Side-chain swaps in a nanobody against a PD-(D/E)XK nuclease family protein

The target is a PD-(D/E)XK nuclease family protein from Sphingomonadales, possibly a single domain of it.

Target sequence: MSESPTKYRLSKSKIAAFEHCPRRLWLQVHRRHVGQFDPETLARFQFGHQVGHKALLAHPDGIMVDALPDMQAAIDRTTQLLAMAKPRPIFEATFLHDNVLCRVDILEPDGEGGWRAIEVKASPRVKPYQLADIATQVWIMRSCGVTISQAVIRHLESAPDWRRPDIAVVRFQDADVTRSMRRQLARRPNVAADANVSIRGAEVFRDTGEHCHKPFACEFRRYCALAQRAPLLAVLDAAVAGVTH

The site combines charged target residues (R9, K14, R32, R103), a helical face bearing L42, F45, Q46 and H49, and a stretch running from A67 to M71. The binder is a nanobody of 124 residues, and both chains are numbered sequentially, without an antibody numbering scheme.

Starting nanobody: QVQLQQSGGGLVQAGGSLRLSCAASGRTLSSFTYGWFRQAPGKEREFVGGIEWFSGRTTYADSVRGRFTISRDDAKATVYLQMNSLKPEDTAVYYCATNLDIDSSFFEEDFEIWGQGTQVTVSS

Folding the sequences together gives this model.
């Protein structure tokens, strides 16, 4: 077991993986190489990144926090931008709280000394899991002393043609989820604490089931089918990785 | 598991150009971020630049901005570092590294898979 603090760092996506399945989080941290993403999932990642980039165009005066090799430098840059006398939108604002890192898509001044947190999603409507996602971000930011007046999901106005997605015709709709995320917001400290314990402990095993496929396919579903009750031997780990190509 | 094979280093005169390659095995399907780092003798390893695989977004250290360009070839699962207007100060062992975490981070501590390194020597 590694004692390095950075090897066991969490993020918003890892908190989401934990809530999806505690074993999924553990595998992401300790045995990531046995995971397999379907080609359809990777295509959606690519489109999601394009959507995220396009959503920034609504904020031409925004400032990007570069992903520097020094996490503290990214956090410090974020602090400097938050303290500007004439605040501007911040892209990829970086925060760390209770070992959970987040990089916020868009943090927009509200005109009253506070900020709107805007999470961009490549879905045609707000989904329940997205409320937990933005709640994690708001919890981290407020814990770092940032006044967050609104939580917003910026999502697609309509479903794209998934056979031929065309970023040029993508349009957005903003949904204020400040109230609807409150239940999830209250849960964040306990979820984060449980996730932090989990990544430092032994693998948590679960029977395979419907949660391996819904709401979306888990990248470890094939591995877990072979290793439902115990880790496979190191030889089997190599064989599973080899089968994925 | 993803493995990184580096190539393209060597000796070049100041003002010259060189292209480094970093080929991933195990497919780009599981690699989300690539980074280039360098380490000169007696110095700490420093970040050169990086690329988010799926967006193509790049970032660069100030010391190389405008001279170095990172690109990718999806079909070959390969990341390139194009180095132009090379200076003797660019002499170092260059490493590519990849981050398998979907969070798309360029933080050095998040890179878990590293190439073996390739020497670049820039003579005056």
């Amino acid at each position: 077991m590694s004692e390095s603090p950075t090897k066991y760092r969490l993020s918003k996506s890892k908190i989401a993986a934990f809530e999806h399945c505690p074993r999924r989080l553990w595998l992401q941290v300790h045995r990531r190489h046995v995971g397999q993403f379907d080609p359809e999932t990777l295509a959606r990642f690519q489109f999601g990144h394009q959507v995220g980039h396009k959503a920034l165009l609504a904020h031409p005066d925004g400032i990007m926090v570069d992903a520097l090799p020094d996490m503290q430098a990214a956090i410090d840059r974020t602090t400097q931008l938050l303290a500007m006398a004439k605040p501007r939108p911040i892209f990829e604002a970086t925060f760390l709280h209770d070992n959970v890192l987040c990089r916020v898509d868009i943090l927009e001044p509200d005109g009253e000394g506070g900020w709107r947190a805007i999470e961009v999603k490549a879905s045609p409507r707000v989904k329940p899991y997205q409320l937990a996602d933005i709640a994690t971000q708001v919890w981290i930011m407020r814990s770092c002393g940032v006044t967050i007046s609104q939580a917003v999901i910026r999502h697609l106005e309509s479903a794209p043609d998934w056979r031929r997605p065309d970023i040029a015709v993508v349009r957005f709709q903003d949904a204020d989820v400040t109230r609807s995320m409150r239940r999830q917001l209250a849960r964040r400290p306990n979820v984060a604490a449980d996730a932090n314990v989990s990544i430092r402990g032994a693998e948590v095993f679960r029977d395979t089931g419907e949660h391996c496929h819904k709401p979306f396919a888990c990248e470890f579903r094939r591995y877990c089918a072979l290793a439902q009750r115990a880790p496979l031997l190191a030889v089997l780990d190599a064989a599973v990785a080899g089968v994925t190509h | 598991q993803v493995q990184l094979q580096q190539s393209g280093g060597g000796l070049v005169q100041a003002g010259g150009s060189l292209r480094l390659s970093c080929a991933a095995s195990g497919r780009t399907l599981s690699s989300f971020t690539y980074g280039w780092f360098r380490q000169a003798p007696g110095k700490e390893r420093e970040f050169v630049g990086g690329i988010e695989w799926f967006s193509g977004r790049t970032t660069y250290a100030d010391s190389v901005r405008g001279r170095f360009t990172i690109s990718r070839d999806d079909a070959k699962a390969t990341v390139y570092l194009q180095m132009n207007s090379l200076k003797p100060e660019d002499t170092a062992v260059y490493y590519c590294a990849t981050n398998l975490d979907i969070d798309s981070s360029f933080f050095e501590e998040d890179f878990e898979i590293w190439g073996q390194g390739t020497q670049v020597t820039v003579s005056s």

Each mutant is made from the best design so far, called the template, and compared with it. All structures and changes in binding described here are computed, and none is measured.

We begin with a swap of L to V at position 29, in CDR1. Binding-wise, the mutant is predicted to be essentially unchanged. L29 rests against the target's L42, while the shorter valine finds no lasting partner. That hydrophobic contact therefore seems dispensable, and the template stays.

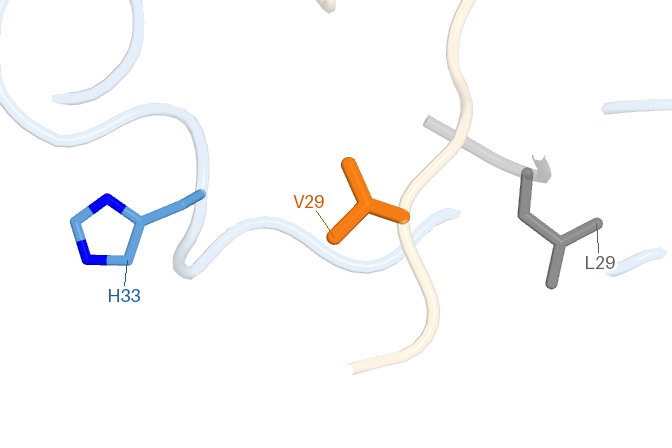
L to V at position 29 near target H33, with the old binder laid onto the new pose, the old side chain gray, the new one orange and target residues blue. Throughout, dashed lines are the polar contacts of just the one model drawn; the text goes by what most predictions agree on, which may be fewer bonds.

Two CDR2 swaps come next, E to N at position 52 and R to Y at position 57. The predicted result is a large loss relative to the template. Beforehand, E52 only grazes the target's H49, and R57 lies near the like-charged target R103. Removing that repulsion might seem attractive, but the mutant has no reliable modelled pose, so contacts cannot explain the loss. Both swaps are dropped.

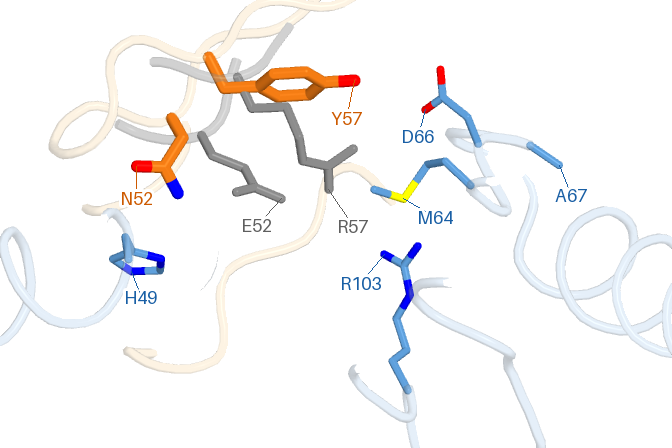
E to N at position 52 and R to Y at position 57, with target H49, M64, D66, A67 and R103.

The next mutant combines L to I at position 29 with E to W at position 108, in CDR3. Predicted binding is on par with that of the template. I29 hardly reaches the target's L42. The backbone hydrogen bond between E108 and target P69 gives way to a tryptophan that bonds to the P69 backbone and lies against P69 and D70. As the pose shifts, the binder's E109 picks up target D70 and M71, while its F32 leaves target F37. Gains and losses may cancel, and neither swap is kept.

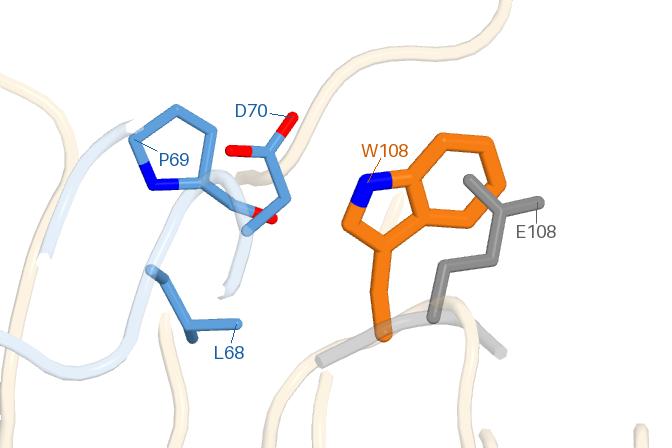
E to W at position 108, with target L68, P69 and D70.

Swapping F to I at position 106, in CDR3, yields a binder expected to grip the target about as firmly as the template does. Both side chains touch the target's A67, and the binder's D103 adds contact with target S13. An aromatic ring appears unnecessary here, but the template is retained.

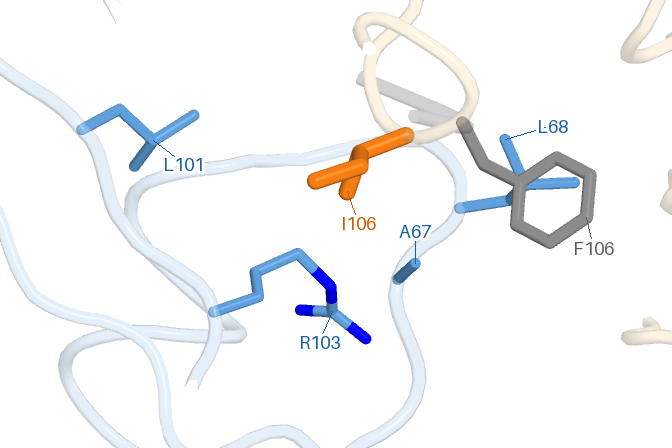
F to I at position 106, with target A67, L68, L101 and R103.

Now R to S at position 57 is paired with F to L at position 106. In terms of predicted binding, this mutant is severely impaired. The template has R57 near target R103 and F106 against target A67, but the mutant cannot be placed with confidence. Suspicion falls on position 57, altered in both large losses so far, though never alone. The pair is discarded.

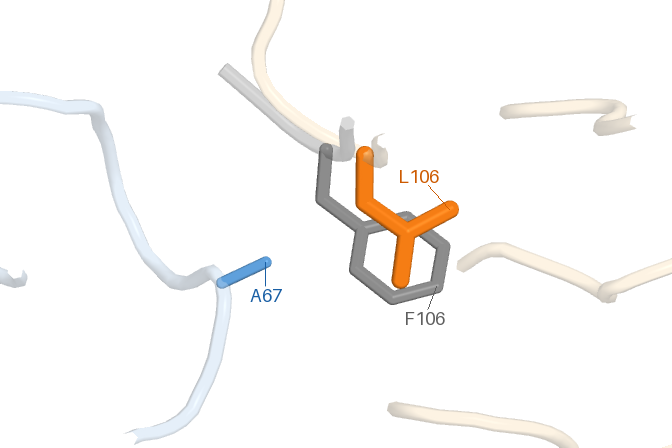
F to L at position 106, with target A67.

For F to L at position 54, in CDR2, together with E to R at position 108, the calculation gives a gain in binding over the template. F54 lies on the target's L42, Q46 and H49, whereas L54 lies on F45 and H49, and the binder's F32 moves from target F45 to L42. R108 preserves the backbone hydrogen bond to target P69 and replaces a negative charge with a positive one near target D70. Either the repacking or the charge could be responsible. This mutant becomes the template.

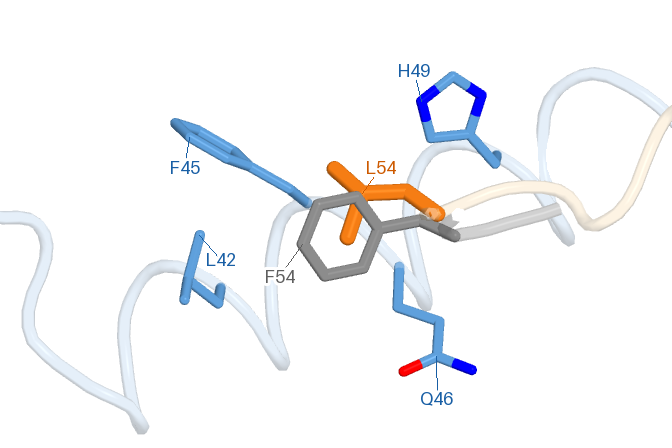
F to L at position 54, with target L42, F45, Q46 and H49.

After R to V at position 27, in CDR1, and F to M at position 107, in CDR3, predicted binding is worse than the template's. Position 27 merely brushes the target with either residue. F107 nestles against target D70, M71 and L101, while methionine trades L101 for R9, and the backbone bond from R108 to target P69 disappears. A flexible chain may brace this loop less well than a ring, although the swaps are not separated. Neither is kept.

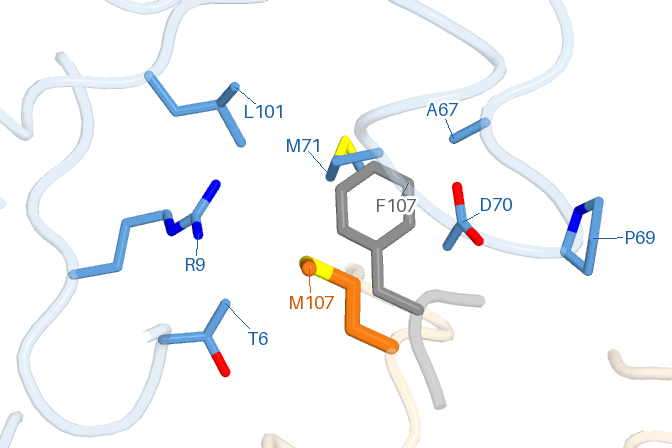
F to M at position 107, with target T6, R9, A67, P69, D70, M71 and L101.

A swap of S to T at position 105, in CDR3, gives a binder predicted to hold the target more firmly. Serine has no stable contact, while threonine, one methyl group larger, lightly touches target R9, L101 and R103. Elsewhere, L54 gains a backbone hydrogen bond with target Q46 and I102 reaches target F37, though several contacts lapse, including the salt bridge from E109 to target R9. The branched side chain may help by settling the loop. T105 joins the template.

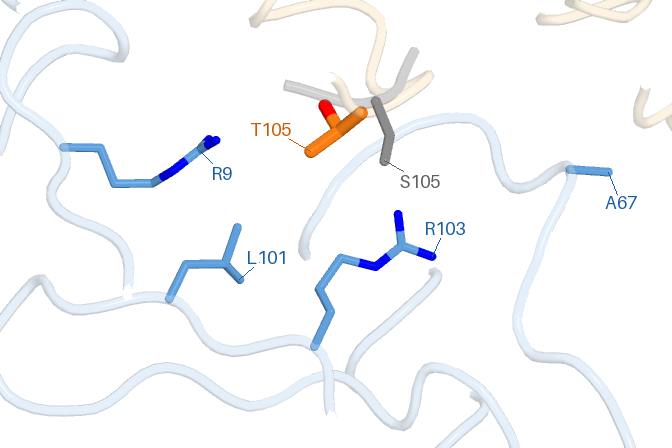
S to T at position 105, with target R9, A67, L101 and R103.

Next are R to D at position 57 and R to L at position 108. Binding-wise, the model rates this mutant as greatly impaired. R57 only skims target H49, H53 and M64, and D57 makes a hydrogen bond to H49. L108 keeps the backbone bond to target P69 but cannot form the salt bridge that R108 makes with target D70 in this template. The binder's I102 also leaves target F37. The new hydrogen bond apparently cannot compensate, and both arginines stay.

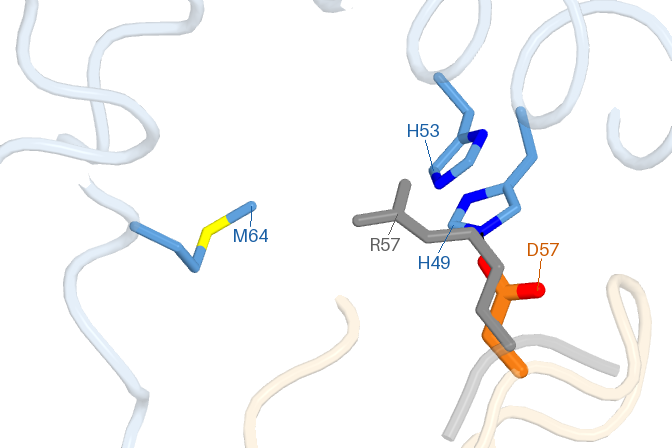
R to D at position 57, with target H49, H53 and M64.

With D to H at position 101, in CDR3, the outcome is a predicted loss of binding relative to the template. Aspartate forms salt bridges with both K14 and R32 of the target, whereas the mostly neutral histidine only leans on K14. Although E109 regains its bridge to target R9, this single swap suggests that an acid is needed between those two basic residues. D101 remains.

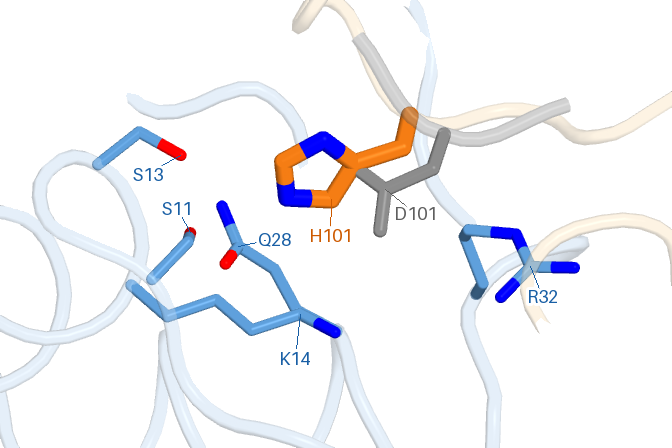
D to H at position 101, with target S11, S13, K14, Q28 and R32.

Following F to Y at position 107 and E to R at position 109, both in CDR3, computed binding is far worse than the template's. F107 contacts target D70, M71 and A74, but tyrosine retains only D70. E109 touches target T6 and D70 and bonds to the M71 backbone, while arginine holds on to nothing. The pose shifts and R108 loses its bond to target P69. The added hydroxyl may fit poorly, or target R9 may repel the new positive charge. Both swaps are set aside.

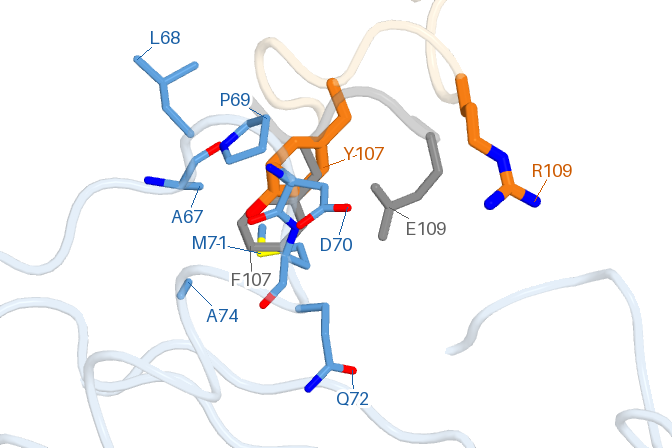
F to Y at position 107 and E to R at position 109, with target A67, L68, P69, D70, M71, Q72 and A74.

Swapping E to M at position 109 and D to K at position 110, also in CDR3, yields a binder expected to grip far less firmly. In the template, E109 meets target T6, D70 and M71, and D110 forms a salt bridge with target R9. The mutant has no trustworthy pose to inspect, but removing two acids and adding a lysine beside an arginine is plausibly unfavorable. The template stands.

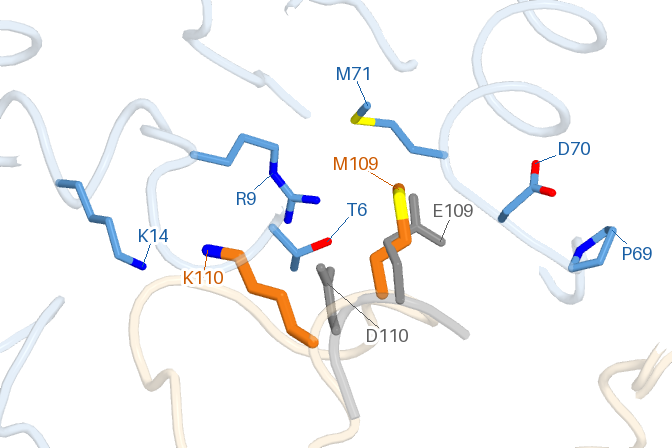
E to M at position 109 and D to K at position 110, laid onto the earlier design's pose, with target T6, R9, K14, P69, D70 and M71.

The mutant with L to H at position 54 and D to S at position 110 is predicted to be impaired in binding. Histidine touches and hydrogen bonds to target Q46 but gives up leucine's hydrophobic contact with target F45. Serine loses the salt bridge to target R9, and the pose shifts. Either loss could account for the result, and neither swap is carried forward.

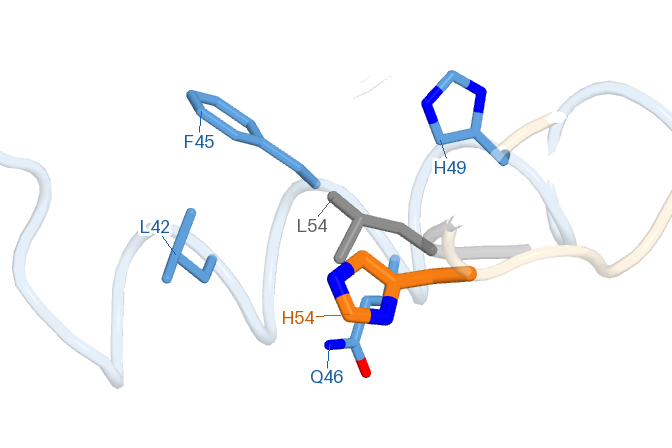
L to H at position 54, with target L42, F45, Q46 and H49.

For R to W at position 108 alone, the prediction is a large loss of binding relative to the template. Tryptophan lies against target D70 but lacks both the salt bridge to it and the backbone bond to target P69. It was tolerated earlier, when it replaced glutamate in another background and still bonded to P69. Those polar links seem to be worth more than bulk, so R108 stays.

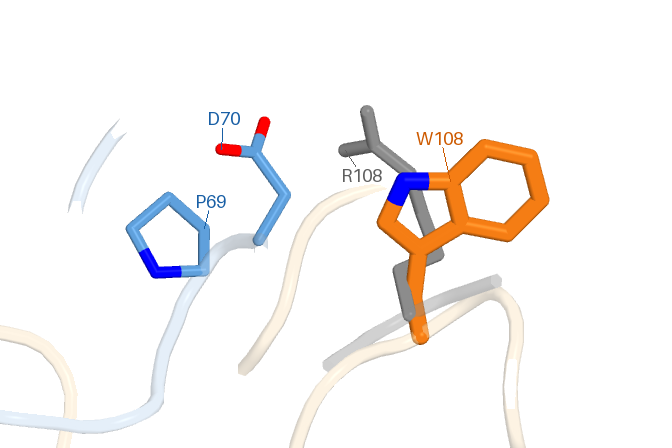
R to W at position 108, with target P69 and D70.

After T to A at position 33, in CDR1, and F to L at position 106, predicted binding is better than the template's. Position 33 has no persistent target contact either way. Where F106 only grazes target L68, leucine sits against it. The pose shifts, F107 also reaches target L68, R57 forms a salt bridge with target E92, and L54 exchanges its bond to target Q46 for contact with H49. The credit cannot be divided, but L106 is evidently tolerated, which points further toward position 57 in the earlier loss involving this swap. Both swaps are kept.

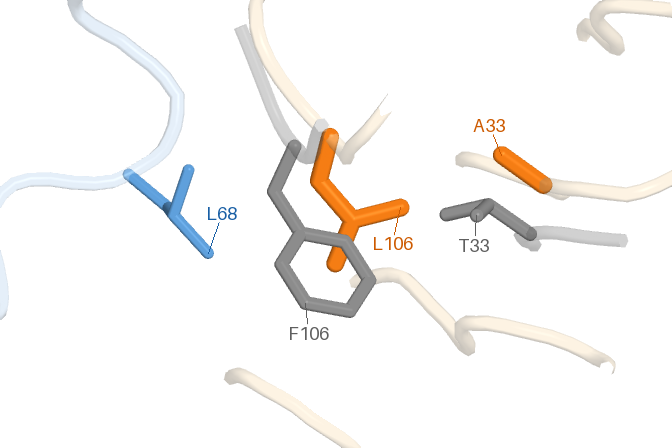
T to A at position 33 and F to L at position 106, with target L68.

This mutant is the best overall, with a confidently modelled interface and predicted binding far better than at the start. It carries A33, L54, T105, L106 and R108.

Final nanobody: QVQLQQSGGGLVQAGGSLRLSCAASGRTLSSFAYGWFRQAPGKEREFVGGIEWLSGRTTYADSVRGRFTISRDDAKATVYLQMNSLKPEDTAVYYCATNLDIDSTLFREDFEIWGQGTQVTVSS

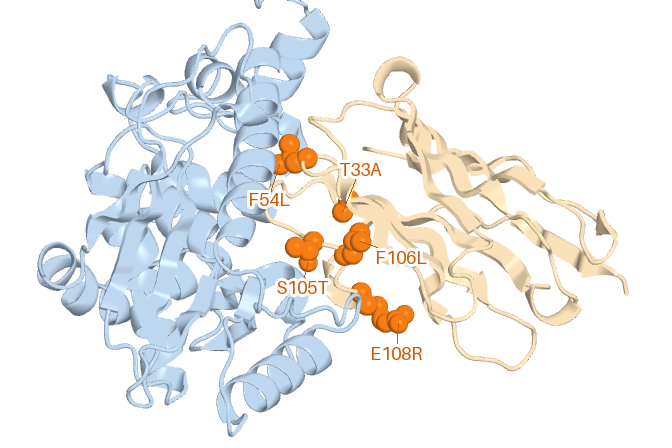
The whole final complex, with the target pale blue, the binder pale orange and side chains that differ from the start as orange spheres.

The predictions favor a binder whose CDR3 presents acids to the target's basic residues: D101 to K14 and R32, D103 to K14, D110 to R9 and E112 to R32, with E109 against T6 and M71. They favor hydrophobic side chains at binder positions 32, 54 and 102 for the target surface around F37, L42 and F45, and L106 and F107 for the surface around target L68 and M71. Threonine is preferred to serine at 105, and arginine suits 108, whose backbone bonds to target P69. Position 29 appears tolerant. The changes to avoid are removing the acid at 101 and replacing R108 with tryptophan. On evidence from paired swaps only, the predictions also discourage replacing F107, E109, D110 or R57, which ends up paired with target E92 despite the nearby like charge of R103.